Student: Our target is a GNAT family N-acetyltransferase from bacteria, and our binder is a 91-residue minibinder. How does the starting design sit on the target?
Target sequence: MHLRPAGPDDAPALARLSGEFGYSEEVAPLRERLFALLRQADQTLWLAEEDGEVLGWMNARINHQLESPPHAEITGLVVTAQRRSQGIGAALVAQAEHWARERGLGELRVRSRLERTLAHAFYRRQGYAELKSQRCFGKAL
Starting binder sequence: GEEERERTKEHADALVNHLDDAGFSPETVEAIKEEAKRLVAAGLDMLTILDILIEAFKDDPEAKRFIEDYKEAYERAEKTGDYTDLYFIMN

Predicted complex (target, then binder):
Amino acid sequence: MHLRPAGPDDAPALARLSGEFGYSEEVAPLRERLFALLRQADQTLWLAEEDGEVLGWMNARINHQLESPPHAEITGLVVTAQRRSQGIGAALVAQAEHWARERGLGELRVRSRLERTLAHAFYRRQGYAELKSQRCFGKAL
Amino acid sequence: GEEERERTKEHADALVNHLDDAGFSPETVEAIKEEAKRLVAAGLDMLTILDILIEAFKDDPEAKRFIEDYKEAYERAEKTGDYTDLYFIMN
């Protein structure tokens, strides 16, 4: 298993991985989102792969705020149960931490859905402490 | 039956994969894997296996807590029919 930055040609593999956990496998919409993401200087997307197969990914960004210094945030982390190498999740989080440190950020945060108790346990194992719980409100425009 | 044992093995393997992904030491992961393998072979159901593992690893508080969190996720998946969290790490 090794980690590498995602590239524009990774859309088919990422779409296949999405299908494994029940989301759409439509390559073209995912490719458009991937391309837009890769153009952003304050974002990063890393893949874990083994034998030419993508096993997981991590997306992180810099959050800029008026009232406080900026911090980094993991906005997505996915690791498949299919064909596991040792420590894929931990390796992806470590990459996000390295990325944040290289940019001078003193804090890395992640938000996790309230019901995902295994994700909570995973992040606690990586040394993350629970900061707060929040409701998420949305409106279609 | 044989079909139930295979499903239990899949869930036990998923637990082991989650521990491995979370960065538990190879020694800890292997110890839990070997104990889970014996319990699956004995024909025990997954909730019984998880309870035995929690007790067996009580002197490793981080492992014990992780297995307890897995048990909670397993119970939720059995109740709702949504097994996604048992097979993936996601936000």

Tutor: Helix 1, helix 4 and the short C-terminal strand carry most of the contact. On helix 1, the binder's Asp20 and Asp21 meet the target's loop from Arg84 to Gly87, while Ala22 nestles against the target's Phe122 and Arg125. On helix 4, Glu62 and Asp69 form salt bridges with the target's Arg125 and Arg124. On the strand, Phe88, Ile89 and Met90 cover a greasy patch including the target's Phe21, Leu77, Val79 and Phe122. The structures and binding effects we discuss are all computed predictions; none has been measured.

Student: The first candidate has lysine in place of Pro26, on helix 2. What does that do?

Tutor: It is expected to make little difference, so the parent stays. Pro26 only grazes the target's Gln86, and Lys26 rests against it more fully. Perhaps one more contact at the rim adds little.

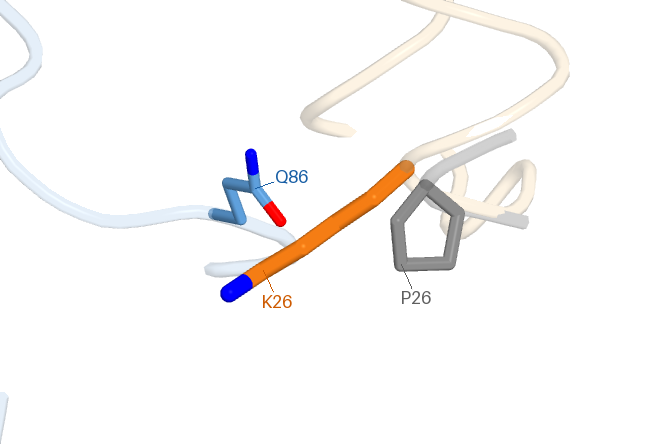
Lysine in place of Pro26 near the target's Gln86, with the old side chain gray, the new one orange and the target blue. Each close-up shows one of several predicted models, with close polar atoms joined by dashes; a bond that most other predictions lack is treated as absent in the text.

Student: Next come two changes together: isoleucine in place of Glu72, on helix 4, and glutamate in place of Ile89, on the strand.

Tutor: Binding is predicted to stay about level, and the parent is kept. Ile72 gains packing on the target's Thr117. Ile89 packs on the target's Leu77, Val79 and Phe122; Glu89 gives that up for a salt bridge with the target's Arg116. The new charge pairing may offset the lost greasy contact, but the paired changes can't be separated.

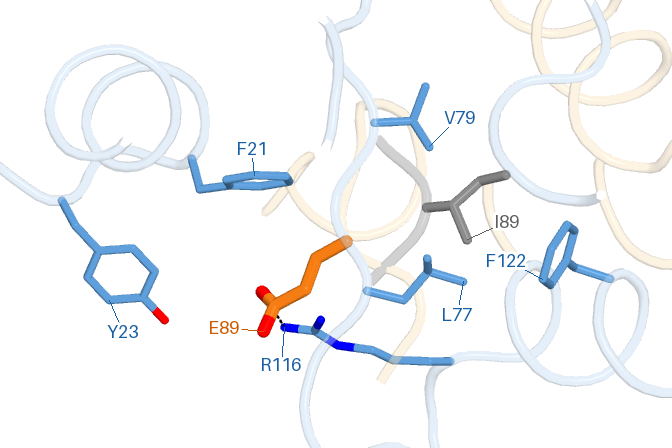
Glutamate in place of Ile89, with the target's Leu77, Val79, Arg116 and Phe122 among the residues drawn.

Student: And leucine in place of Asp21, on helix 1, with proline in place of Ile89?

Tutor: This candidate is predicted to weaken binding, so the parent stands. Asp21 has a salt bridge with the target's Arg84 and a backbone hydrogen bond with its Ala90. The model doesn't settle where Leu21 or Pro89 sits. Leucine can't replace the lost charge, which may contribute, though either change could be to blame.

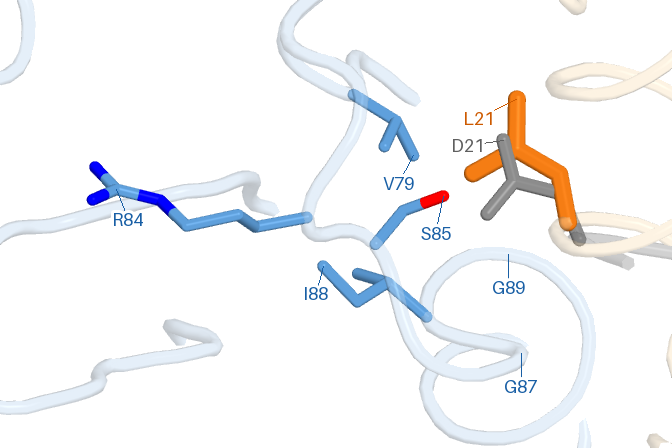
Leucine in place of Asp21, near the target's Arg84, Ser85 and Gly89.

Student: What about glutamine in place of His18, on helix 1, plus leucine in place of Ile89?

Tutor: No clear change is expected, and the parent remains. Gln18 still packs on the target's Leu118, as His18 does. Leu89 keeps the contacts with Leu77, Val79 and Phe122 and adds a backbone pairing with Val79. Leucine and isoleucine are similar in size and greasiness, which probably explains the easy swap.

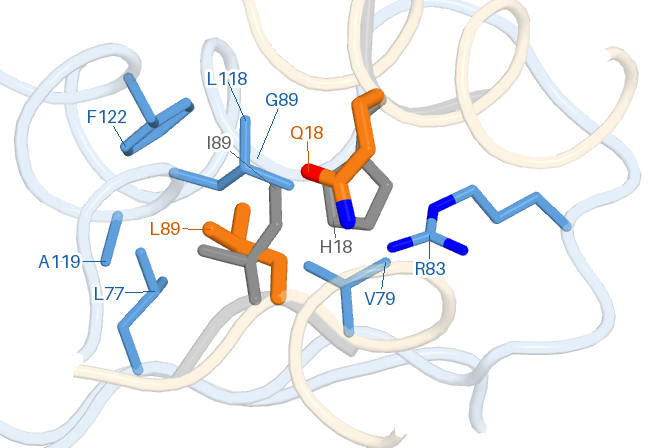
Leucine in place of Ile89 and glutamine in place of His18, near the target's Leu77, Val79, Leu118 and Phe122.

Student: Now aspartate in place of Glu72 and methionine in place of Phe88, on the strand.

Tutor: Together they are predicted to leave binding roughly where it is; the parent is unchanged. Asp72 grazes the target's Thr117 just as Glu72 does. Phe88 packs on the target's Glu20, Phe21 and Thr80, whereas Met88 touches Phe21 and Val78. Methionine is also greasy, so it may compensate for the missing ring.

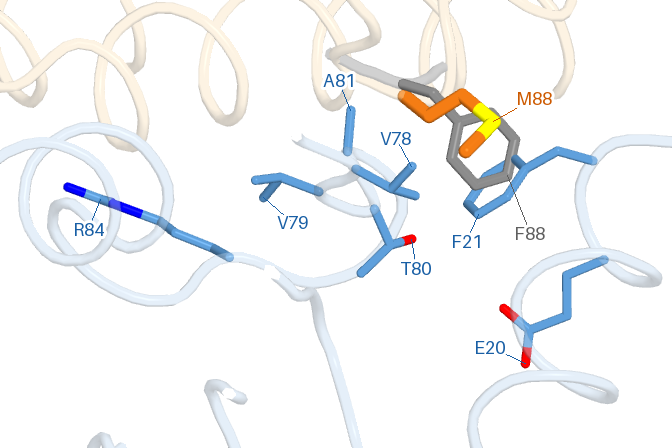
Methionine in place of Phe88, near the target's Glu20, Phe21, Val78 and Thr80.

Student: Then tyrosine in place of Asp20, on helix 1, with methionine in place of Phe24, in the loop after it?

Tutor: Little movement is expected, so neither change is carried forward. Asp20's side chain hydrogen-bonds to the backbone of the target's Gln86 and Gly87; Tyr20 loses those bonds but keeps the backbone pairing with Gly87. Met24 has a weaker hold on the target's Arg125 than Phe24. The contacts alone don't explain why these losses cost so little.

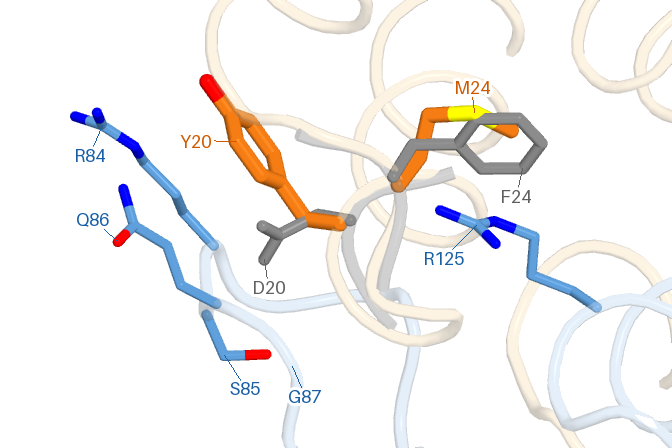
Tyrosine in place of Asp20 and methionine in place of Phe24, near the target's Gln86, Gly87 and Arg125.

Student: How about alanine in place of Ser25, in the same loop?

Tutor: It is predicted to be neutral, and the parent holds. Ser25 only skims the target's Arg125, and Ala25 has no lasting contact. With so little to lose, a flat result is unsurprising.

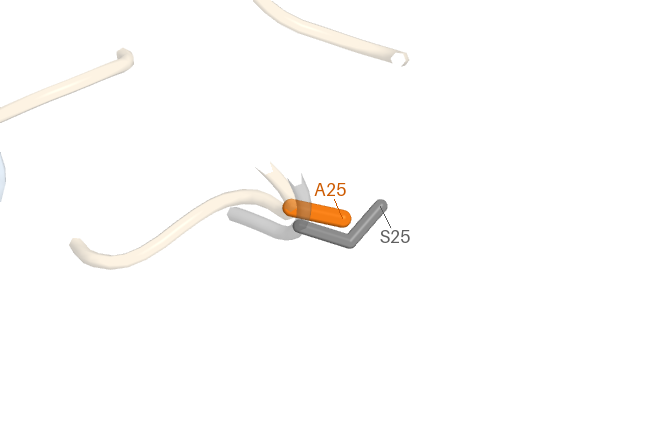
Alanine in place of Ser25, where no target residue is close enough to be drawn.

Student: Next is lysine in place of Tyr87, on helix 5.

Tutor: This change is expected to help, and the candidate becomes the new parent. Tyr87 packs on the target's Ala81 and pairs with its backbone. Lys87 instead hydrogen-bonds through its side chain to the backbone of the target's Glu20 and packs on Phe21. Lysine's long, polar chain may suit this spot better than a bulky ring, though nearby strand contacts shift too.

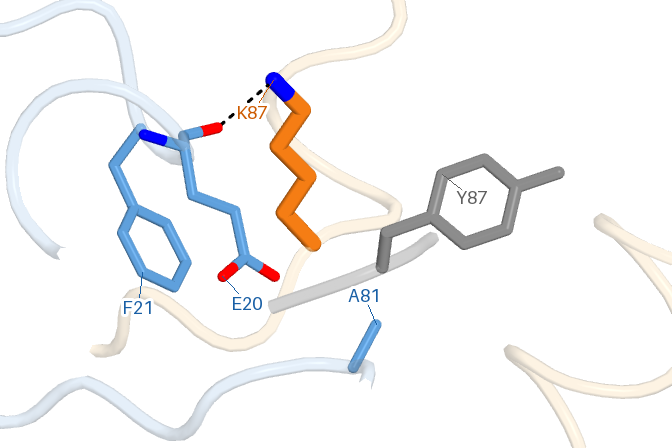
Lysine in place of Tyr87, near the target's Glu20, Phe21 and Ala81.

Student: With Lys87 in the parent, what about threonine in place of Asn17, on helix 1?

Tutor: It is predicted to weaken binding, so Asn17 stays. Asn17's side chain bonds to the backbone of the target's Ala81, and its own backbone bonds to Arg83. Thr17 still packs on Arg83 but loses both hydrogen bonds. Threonine's shorter side chain probably can't replace asparagine's polar reach.

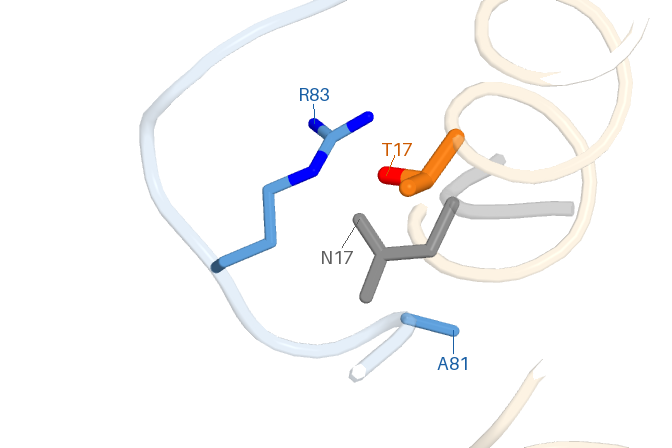
Threonine in place of Asn17, near the target's Ala81 and Arg83.

Student: Two changes again: glutamate in place of Lys33, on helix 2, and arginine in place of Thr84, on helix 5.

Tutor: The pair is predicted to strengthen binding, and both enter the new parent. Lys33 has no steady contact, while Glu33 forms a salt bridge with the target's Arg84. Thr84 grazes the target's Arg116; the binder's new Arg84 packs on Phe21 and hydrogen-bonds to its backbone. Opposite charge and longer reach are plausible reasons, but the credit is shared.

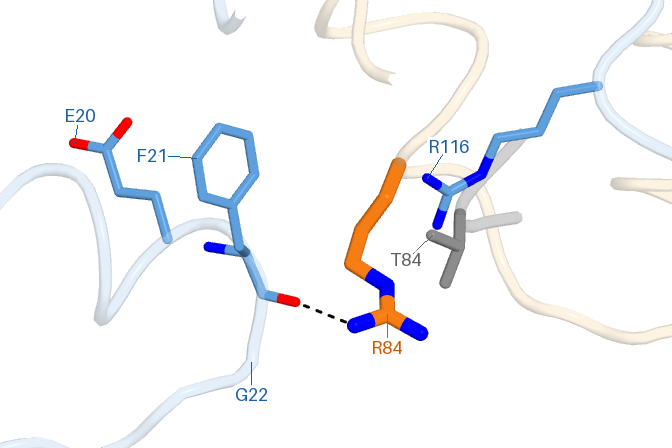
Arginine in place of the binder's Thr84, near the target's Glu20, Phe21 and Arg116.

Student: Does leucine in place of Ile89 fare differently when proline also replaces Met90, on the strand?

Tutor: This candidate is expected to hurt binding badly; the parent stays. Ile89 loses its place by the target's Val79 and Phe122, and Leu89 lands on Phe21 and Arg116. Met90 leaves those two residues, and Pro90 packs on Leu77, Ala119 and Tyr123. Proline often disrupts strands, so it is a reasonable suspect, but the two changes came together.

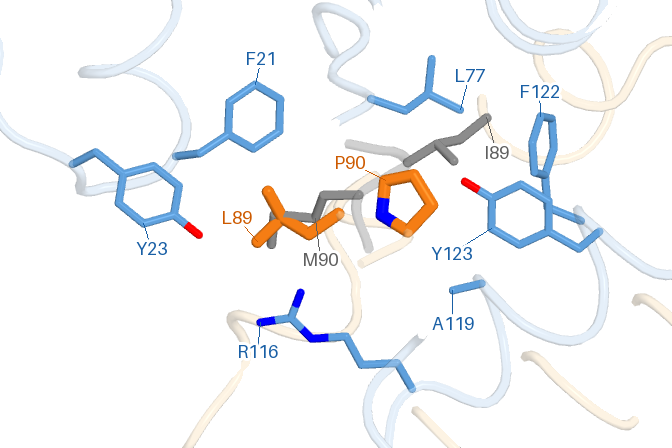
Proline in place of Met90 and leucine in place of Ile89, near the target's Phe21, Leu77, Arg116 and Phe122.

Student: And alanine in place of Glu30, on helix 2?

Tutor: Hardly any effect is predicted, so the parent is retained. Glu30 only brushes the target's Arg84, and Ala30 loses even that. A charge that is barely engaged may have little to contribute.

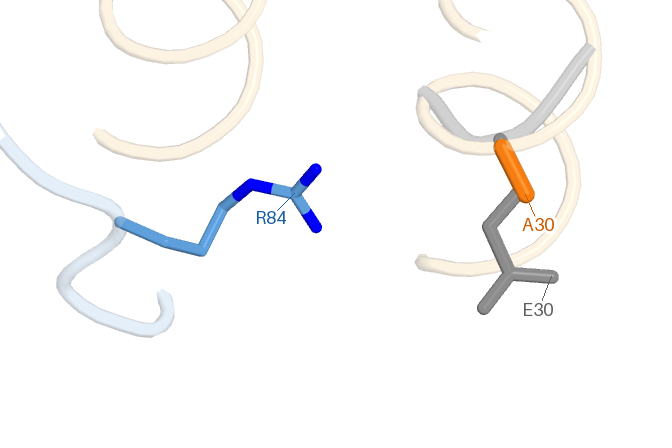
Alanine in place of Glu30, near the target's Arg84.

Student: Next, asparagine in place of Asp21 and phenylalanine in place of Tyr70, on helix 4.

Tutor: Binding is expected to hold steady, and the parent doesn't change. Like Asp21, Asn21 packs on the target's Val79, bonds to Ser85 and pairs with Ala90's backbone. Phe70 packs on Leu118 just as Tyr70 does. Both swaps preserve much of the original character, polar in one case and aromatic in the other.

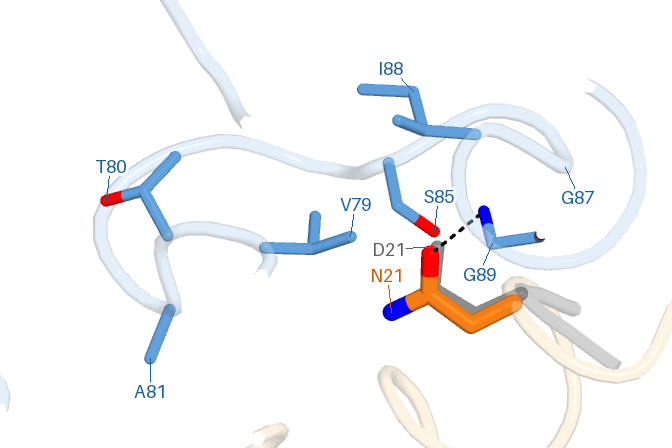
Asparagine in place of Asp21, near the target's Val79, Ser85 and Gly89.

Student: What happens with lysine in place of Leu86, on helix 5?

Tutor: It is predicted to weaken binding by a large margin, and the parent stays. Leu86 and Lys86 both lie only lightly against the target's Ala81 and Leu118. Elsewhere, Asp69 loses its contacts with Thr117. A charge beside greasy neighbors may be unwelcome, but the contacts don't account for so large a drop.

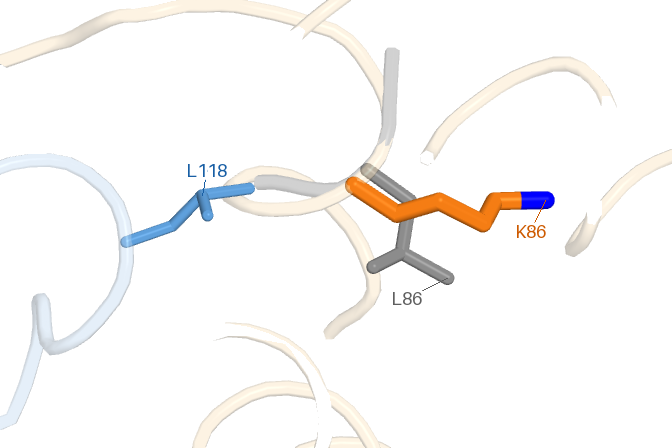
Lysine in place of Leu86, near the target's Leu118.

Student: Now tyrosine in place of Asp20 returns, this time with alanine in place of the binder's Arg84.

Tutor: The combination is expected to hurt, so it is set aside. Asp20 has a salt bridge with the target's Arg84 and side-chain bonds to the backbone of Ser85 and Gln86; Tyr20 only skims this loop. Ala84 loses the binder arginine's hold on Phe21. Lost polar contacts are a likely cause, but the blame can't be divided.

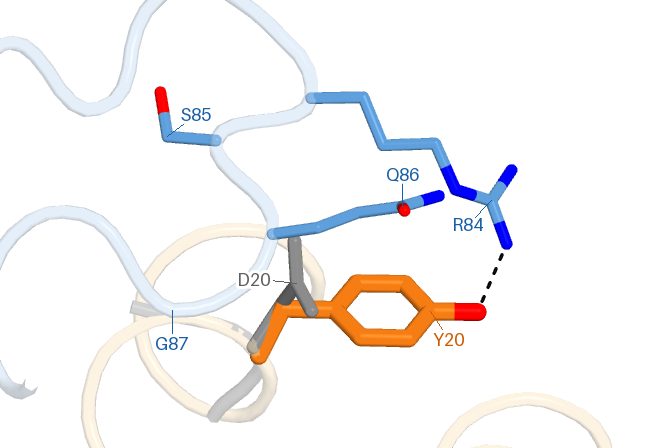
Tyrosine in place of Asp20, near the target's Arg84, Ser85, Gln86 and Gly87.

Student: How does leucine in place of Ala22, on helix 1, do?

Tutor: It is predicted to weaken binding, leaving the parent as it was. Leu22 still packs on the target's Phe122 and Arg125, but its backbone bond moves from Gln126 to Arg125. Neighboring Asp21 also loses its backbone pairing with Gly89 and Ala90. The larger side chain may crowd a tight spot.

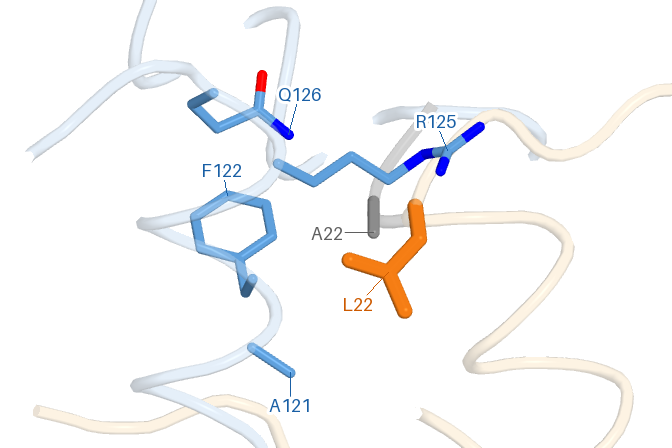
Leucine in place of Ala22, near the target's Phe122, Arg125 and Gln126.

Student: And phenylalanine in place of Ala14, on helix 1, with leucine in place of Ile89?

Tutor: Together they are predicted to strengthen binding, and both join the new parent. Ala14 hardly meets the target's Ala81, while Phe14 packs on Gln82. Leu89 keeps Ile89's contacts with Val79 and Phe122 and adds Leu77 and Ala119. More greasy surface may help, though neither change can claim the gain alone.

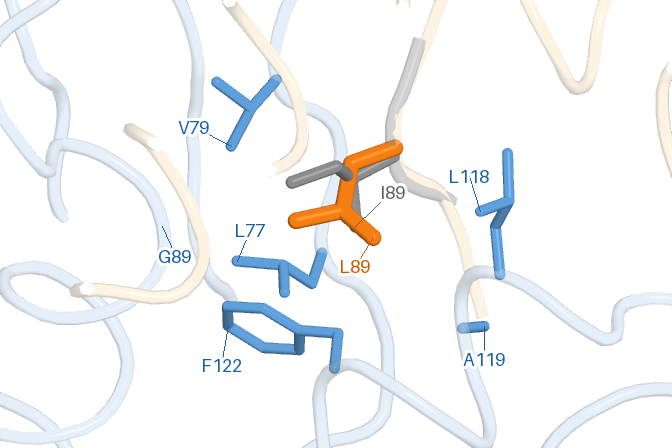
Leucine in place of Ile89, near the target's Leu77, Val79, Ala119 and Phe122.

Student: Which design comes out on top overall?

Tutor: That one does, and it is predicted to bind far better than the starting design. It carries Phe14, Glu33, Arg84, Lys87 and Leu89.
Final binder sequence: GEEERERTKEHADFLVNHLDDAGFSPETVEAIEEEAKRLVAAGLDMLTILDILIEAFKDDPEAKRFIEDYKEAYERAEKTGDYRDLKFLMN

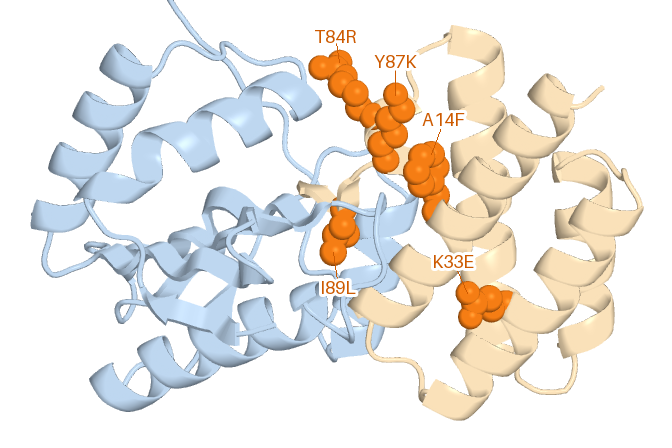
The whole final complex, with the target pale blue, the binder pale orange and the side chains that differ from the start shown as orange spheres.

Student: So what does this target want from a binder?

Tutor: On helix 1, the predictions favor asparagine at 17, for its polar reach to the target's Ala81, and a small alanine at 22. Position 21 seems to want a polar side chain: asparagine holds up, while leucine appears only in a weaker pair. Aspartate at 20 makes good polar contacts, but tyrosine there gives mixed results in different company.

On helix 5, lysine is favored over tyrosine at 87, and position 86 should avoid lysine. Glutamate at 33 and arginine at 84 are favored as a pair, reaching the target's Arg84 and Phe21.

On the strand, position 89 suits a greasy side chain, with leucine faring well beside Phe14. Glutamate is also tolerated there in one pairing, so greasiness isn't a strict rule. Proline at 89 or 90 is best avoided, although each was tried only alongside another change.

On helix 4, Glu62 and Asp69 offer negative charge to the target's Arg125 and Arg124, and Phe66 packs on Ala121. None of these three was varied, so their importance is inferred from contacts alone. Positions 25, 26 and 30 look tolerant, so changes there are unlikely to matter much.